Nanobody mutations against a bacterial DUF2262 domain-containing protein

Target, a bacterial DUF2262 domain-containing protein: MKATEIIFNEDLEMYVFLKDLDDEVCITLSDSLSASEEELTEDYKGKIASFVNNMPQWYSRACNSIIAWAKDTYKIDAHVQDIELINIFVLFEQNEDELFGVEFRVEFDVEHGCGIKIKVDNGKYDIIEVGTGDVAFC

Starting nanobody, numbered sequentially along the chain: ELQLVESGGGLVQAGGSLTVSCAASGRALSEFTVGWSRQAPGKERELVAVILVNGITMYADTVKGRFTISRDNAKNTLYLQMNSLKPEDTAMYYCAAELLTADYVEYWGQGTQVTVSG

In silico complex, binder last:
Amino acid sequence: MKATEIIFNEDLEMYVFLKDLDDEVCITLSDSLSASEEELTEDYKGKIASFVNNMPQWYSRACNSIIAWAKDTYKIDAHVQDIELINIFVLFEQNEDELFGVEFRVEFDVEHGCGIKIKVDNGKYDIIEVGTGDVAFC
Amino acid sequence: ELQLVESGGGLVQAGGSLTVSCAASGRALSEFTVGWSRQAPGKERELVAVILVNGITMYADTVKGRFTISRDNAKNTLYLQMNSLKPEDTAMYYCAAELLTADYVEYWGQGTQVTVSG
């Protein structure tokens, strides 16, 4: 994915086919950001594209965090097959450090889902929060 | 417990190909998320390729289309086929296995050096 391919519709959404997952994912620009009303720079769009392109660097750890959360909160042994990536939220302004919310459908709680927050620092992906689906966007 | 031993590293010219292997013993690789990471001098270790327990494969953007990860469960061996090698692929290549559970466990091999001369 290239920066020039980052184009949000009127609902601040775009859909991307992720070859690695053989599935489509929604990317959402948070409407609480000033960025939602600004012309997006190539640098900003590049950070979004980079997060998507580098999904292999954070996806396994995201799954592990969800599995641990499921054990702690639901007292179950969840598996990778129970976890589906459905949404990526852009949570940073054009001059801020990168922060993404990632929302998952989880078989053990289809109503609330699971959300994580991932801070990106110089190519390092830190999961800083895990919880129900609203963690991905609030 | 699980032991991982890499082999097949060496010197190769740019544009060439090389396969590295990771022999596992003690437990079946099929129980784990397994993959290859690499570390070049002065740089942090980075993920190259991974096979999740459910069979999904993923590749770092820098190697997509050039590298192929595979696993032979009968031989309990993980492979990385590297094609169209570049000098920037020069690194120590490590085999890794992760048990994605609430009691997370990871295993690493000792590494095999791949050097690409240009």
């Amino acid at each position: 994915m290239k920066a020039t391919e980052i184009i949000f519709n009127e609902d601040l959404e775009m859909y991307v086919f992720l070859k690695d997952l053989d599935d489509e994912v929604c990317i959402t620009l948070s409407d609480s950001l000033s960025a939602s009303e600004e012309e997006l720079t190539e640098d900003y769009k590049g950070k979004i594209a980079s997060f998507v392109n580098n999904m292999p660097q954070w996806y396994s750890r995201a799954c592990n965090s969800i599995i641990a959360w499921a054990k702690d909160t639901y007292k179950i042994d969840a598996h990778v097959q129970d976890i589906e990536l459905i949404n990526i939220f852009v949570l940073f302004e054009q001059n801020e450090d990168e922060l993404f919310g990632v929302e998952f459908r989880v078989e053990f709680d289809v109503e609330h889902g699971c959300g994580i927050k991932i801070k990106v620092d110089n190519g390092k992906y830190d999961i800083i929060e895990v919880g129900t689906g609203d963690v991905a966007f609030c | 417990e699980l032991q991982l031993v890499e082999s097949g590293g060496g010197l190769v010219q740019a544009g060439g190909s090389l396969t590295v292997s990771c022999a596992a013993s003690g437990r079946a690789l099929s129980e784990f998320t397994v993959g290859w990471s690499r570390q070049a001098p002065g740089k942090e270790r980075e993920l190259v390729a991974v096979i999740l327990v459910n069979g999904i494969t993923m590749y770092a953007d820098t190697v997509k289309g050039r590298f192929t990860i595979s696993r032979d469960n009968a031989k309990n061996t993980l492979y990385l086929q590297m094609n169209s090698l570049k000098p920037e692929d020069t690194a120590m290549y490590y085999c890794a296995a992760e048990l994605l559970t609430a009691d997370y466990v990871e295993y690493w091999g000792q590494g095999t050096q791949v050097t690409v001369s240009g």

All binding outcomes here were computed from predicted structures, and nothing was measured.

Candidate 1. The model suggested that L52T greatly hindered recognition of the target. Binder Leu52, in CDR2, had rested against target Tyr59, and with threonine there the complex could not be placed reliably. Threonine is shorter and carries a hydroxyl, so it probably offered too little nonpolar surface to the aromatic ring. The starting design remained the current lead.

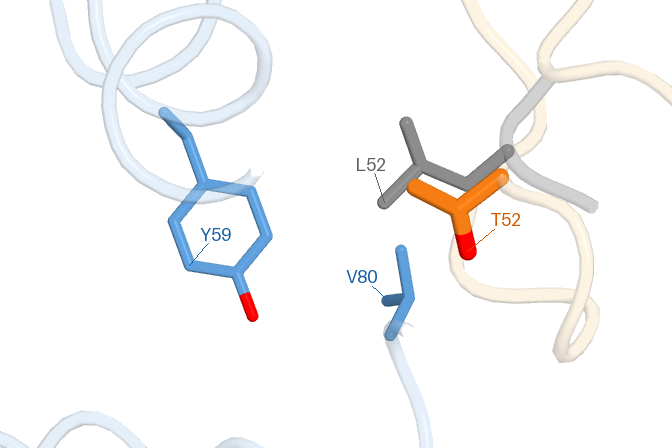
L52T beside target Tyr59 and Val80, with the old side chain gray, the new one orange and target residues blue. In every panel, a dashed line is a polar contact in that particular model; only those that persist from model to model count as bonds in the text.

Candidate 2. The N54F, Y59R, T101D mutant was predicted to bind far less avidly than the current lead. All three binder residues had been peripheral: in CDR2, Asn54 grazed target Val80 and Gln81 and Tyr59 grazed target Asp20 and Pro56, while Thr101 in CDR3 lay lightly against target Asn64 and Ile67. No dependable binding mode emerged. A bulky ring or either new charge could have been responsible, and the set was dropped.

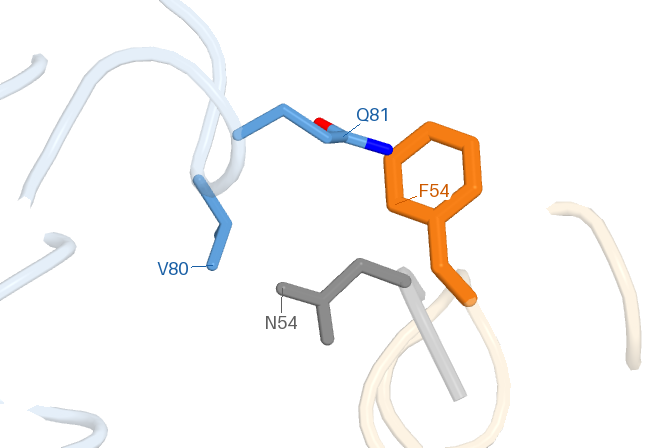
N54F, overlaid on the earlier design's pose, with target Val80 and Gln81.

Candidate 3. L100V appeared, in the prediction, to render the binder less potent at binding than the current lead. Leu100 in CDR3 had leaned on target Asn64, whereas the valine variant had no well-defined position on the target. Valine is still hydrophobic but one carbon shorter, which suggested that reach mattered here. Leucine was retained.

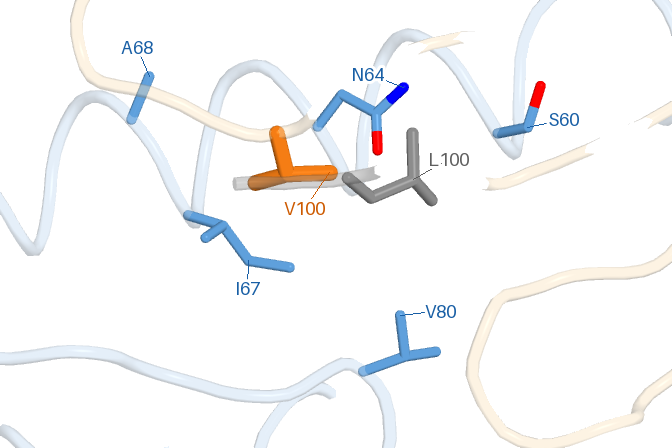
L100V among target Ser60, Asn64, Ile67, Ala68 and Val80.

Candidate 4. I called M58I with Y59N and A102L a heavy loser for predicted binding. Binder Met58 in CDR2 had spanned target Asp20, Pro56 and Tyr59, with binder Tyr59 at the edge of that patch, and Ala102 in CDR3 had sat against target Lys71. The variant did not dock convincingly. Branched isoleucine may have been unable to follow the path of the flexible methionine, although the other two mutations could equally have contributed. None was kept.

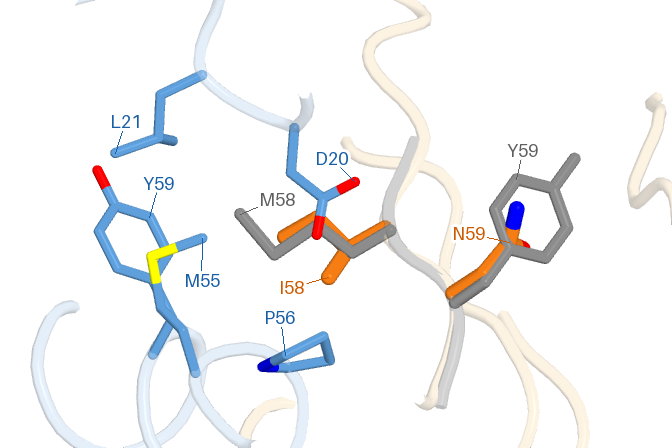
M58I and Y59N, superposed on the earlier pose, with target Asp20, Leu21, Met55, Pro56 and Tyr59.

Candidate 5. The modelled grip of the Y59W, L100F, Y104M variant loosened sharply relative to the current lead. Binder Leu100 and Tyr104, both in CDR3, had shared target Asn64 as a partner, while binder Tyr59 made only glancing contacts. The mutations enlarged positions 59 and 100 and took the ring from 104, leaving no trustworthy complex. A poorer fit around target Asn64 was one possible cause, and the lead was unchanged.

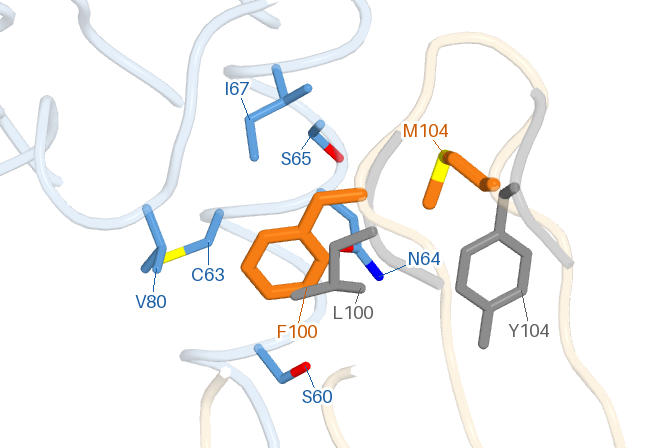
L100F and Y104M near target Ser60, Cys63, Asn64, Ser65, Ile67 and Val80.

Candidate 6. The model suggested that I56K, M58Y and A102F together severely hindered recognition. In the current lead, Ile56 in CDR2 met target Leu21, Met58 covered target Asp20, Pro56 and Tyr59, and Ala102 met target Lys71. The variant's placement was too uncertain to trace new contacts. A charge facing leucine and two added rings in close quarters were all plausible liabilities, and the combination was discarded.

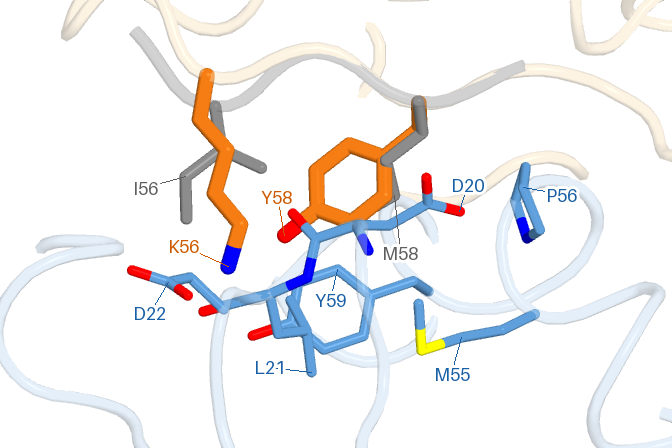
M58Y and I56K, laid onto the earlier pose, with target Asp20, Leu21, Asp22, Met55, Pro56 and Tyr59.

Candidate 7. The T57I, L100K, Y104R mutant was expected to bind much less avidly than the current lead. Binder Thr57 in CDR2 had only brushed target Asp20, whereas Leu100 and Tyr104 had pressed against target Asn64. No reliable arrangement was found. Two long, positively charged side chains may have been poor substitutes for that CDR3 packing, though this candidate did not separate their effects from that of T57I. The starting design stayed in front.

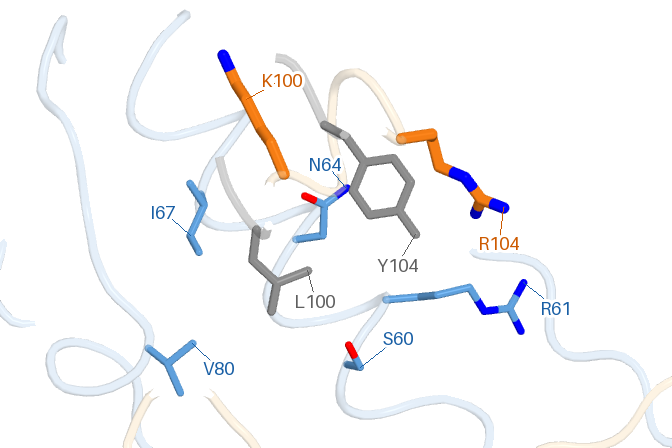
L100K and Y104R, overlaid on the earlier pose, with target Ser60, Arg61, Asn64, Ile67 and Val80.

Candidate 8. L52I was predicted to render the binder far more potent at binding than the current lead. Where Leu52 had rested on target Tyr59, Ile52 made light contact with target Tyr59, Ser60 and Val80, and neighbouring binder Val53 gained packing against target Val80. Isoleucine keeps leucine's size and hydrophobicity but branches nearer the backbone, which may have settled CDR2 into a better position. Threonine branches there too and had fared badly, so nonpolar bulk seemed necessary as well. The L52I variant became the current lead.

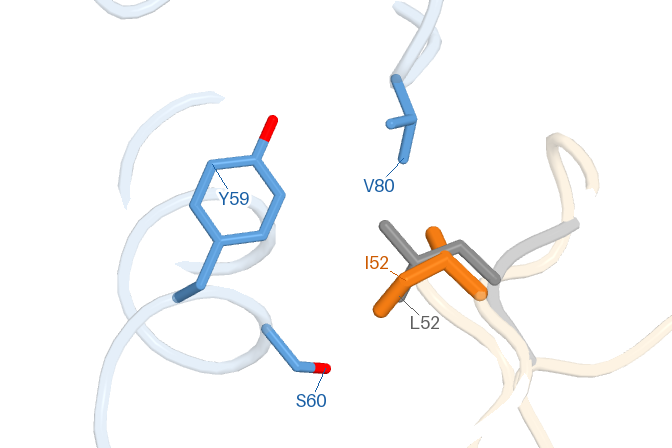
L52I with target Tyr59, Ser60 and Val80.

Candidate 9. I called A102P a loser for predicted binding, by a wide margin. Binder Ala102 had contacted target Lys71, and proline kept that contact while adding target Ile67. Elsewhere, however, framework Leu47 lost its backbone hydrogen bond to target Gln57. In this sequence context, the rigid proline may have shifted how the nanobody sat, trading a local gain for a distant loss. The mutation was not carried into the next candidate.

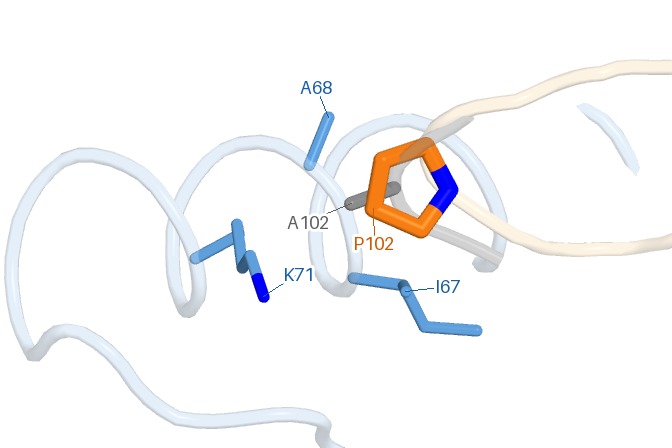
A102P beside target Ile67, Ala68 and Lys71.

Candidate 10. The computed grip of the A102Q variant loosened greatly compared with the current lead. The small methyl group of binder Ala102 had fitted against target Lys71, and with glutamine the model could not settle on a complex. A longer, polar side chain was perhaps hard to accommodate so near this target helix. Alanine stayed.

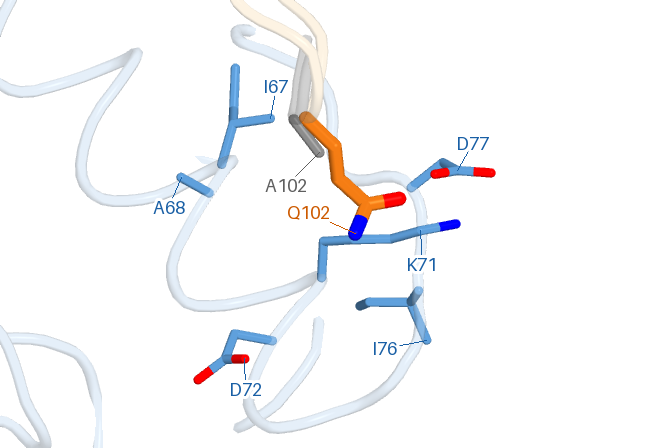
A102Q, superposed on the earlier pose, with target Ile67, Ala68, Lys71, Asp72, Ile76 and Asp77.

Candidate 11. The model suggested that T57I enhanced recognition of the target. Binder residue 57 only skimmed target Asp20 both before and after, so the contacts did not explain the gain. The result did hint that the two CDR3 mutations had been the trouble in candidate 7, although that background lacked Ile52. The current lead now carried L52I and T57I.

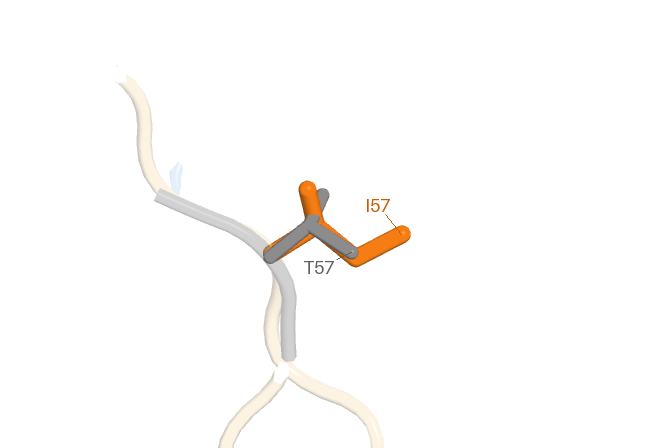
T57I, with no target residue near enough to be drawn.

Candidate 12. The I52L, A102P, Y104F mutant was predicted to bind far less avidly than the current lead. Binder Ile52 had lightly touched target Tyr59, Ser60 and Val80, Ala102 had met target Lys71, and Tyr104 had met target Asn64. No credible docking remained. The set undid the favorable L52I and repeated a mutation that had done badly alone, so nothing could be concluded about removing the Tyr104 hydroxyl. The lead stood.

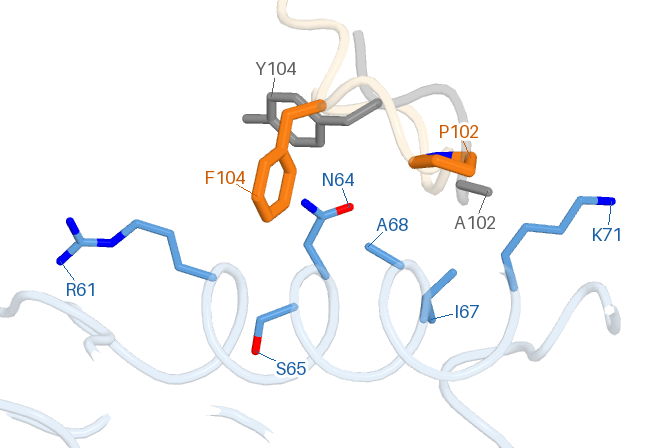
A102P and Y104F, laid onto the earlier pose, with target Arg61, Asn64, Ser65, Ile67, Ala68 and Lys71.

Candidate 13. I56W, as modelled, rendered the binder much less potent at binding than the current lead. Binder Ile56 had made an aliphatic contact with target Leu21, and the tryptophan variant could not be positioned with any certainty. Because tryptophan is also largely hydrophobic, its size or flat shape was the likelier problem. Isoleucine was kept.

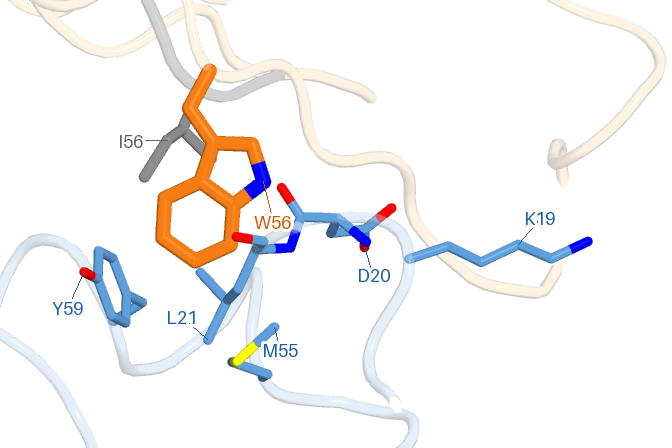
I56W, overlaid on the earlier pose, with target Lys19, Asp20, Leu21, Met55 and Tyr59.

Candidate 14. I called T101S with A102P and V105S, all in CDR3, a winner for predicted binding. Binder Thr101 had only grazed target Asn64 and Ile67, but Ser101 formed a backbone hydrogen bond with that asparagine. Pro102 added target Ile67 to the existing Lys71 contact, and binder residue 105 had no persistent contact in either form. Binder Leu100 gave up a contact with target Val80 that it had made in the current lead. Since A102P alone had been strongly unfavorable, one or both serines may have let the loop accommodate proline, but no single mutation could be credited. All three were carried forward.

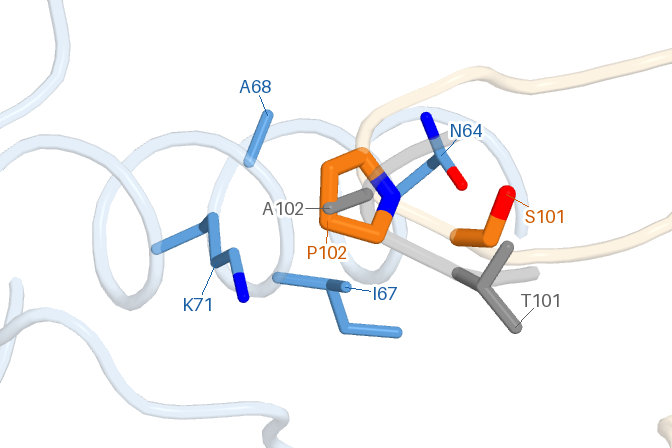
A102P and T101S with target Asn64, Ile67, Ala68 and Lys71.

Candidate 15. The predicted grip of the N54H, P102H, Y104L variant loosened drastically. In the current lead, binder Asn54 lay against target Val80, Pro102 against target Ile67 and Lys71, and Tyr104 against target Asn64. The variant yielded no dependable complex. Histidine at 102 fitted the pattern of larger side chains doing poorly there, but the new ring at 54 or the lost ring at 104 might also have mattered. The set was rejected.

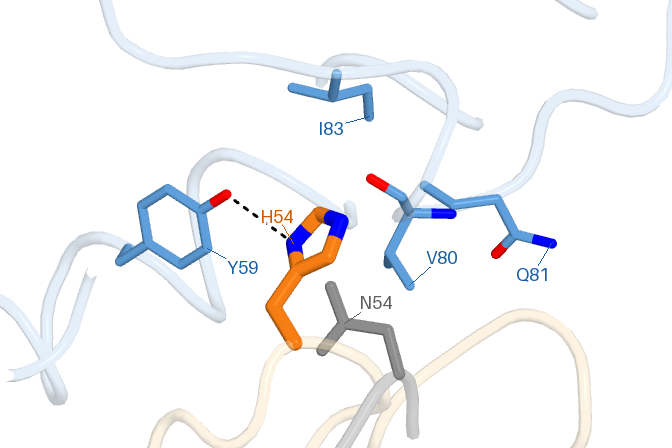
N54H near target Tyr59, Val80, Gln81 and Ile83.

The best design overall was candidate 14, carrying L52I, T57I, T101S, A102P and V105S. It was predicted to bind far better than the starting nanobody, and its interface was modelled with confidence.

Final sequence: ELQLVESGGGLVQAGGSLTVSCAASGRALSEFTVGWSRQAPGKERELVAVIIVNGIIMYADTVKGRFTISRDNAKNTLYLQMNSLKPEDTAMYYCAAELLSPDYSEYWGQGTQVTVSG

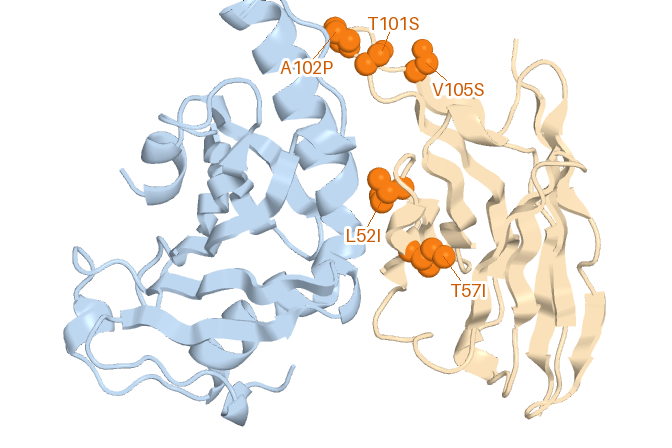
The whole final complex, with the target pale blue, the binder pale orange and side chains that differ from the start as orange spheres.

The predictions favored a binder that met this mostly helical site with closely fitted nonpolar side chains. In CDR2, that meant Ile52 on target Tyr59, Val53 and the polar Asn54 on target Val80, Ile56 on target Leu21, and flexible Met58 across target Asp20, Met55, Pro56 and Tyr59. Isoleucine was also preferred at 57, for no evident reason. In CDR3, Leu100 and aromatic Tyr104 lay against target Asn64, Ser101 made a backbone hydrogen bond with it, and compact Pro102 covered target Ile67 and Lys71.

Polar contacts at positions that were never varied completed the modelled interface. Binder Glu44 and Lys64 formed salt bridges with target Lys124 and Asp20, respectively, and binder Glu98 hydrogen-bonded to target Ser60. Binder Leu47 rested on target Pro56 while making its backbone hydrogen bond to target Gln57.

The predictions argued against a small polar residue at binder position 52, a very bulky one at 56, a shorter one at 100 and a long polar one at 102. Proline at 102 was favored only alongside the serines at 101 and 105. Every combination that introduced charges or new aromatic side chains at the interface was also disfavored, although the blame could not be assigned to individual mutations.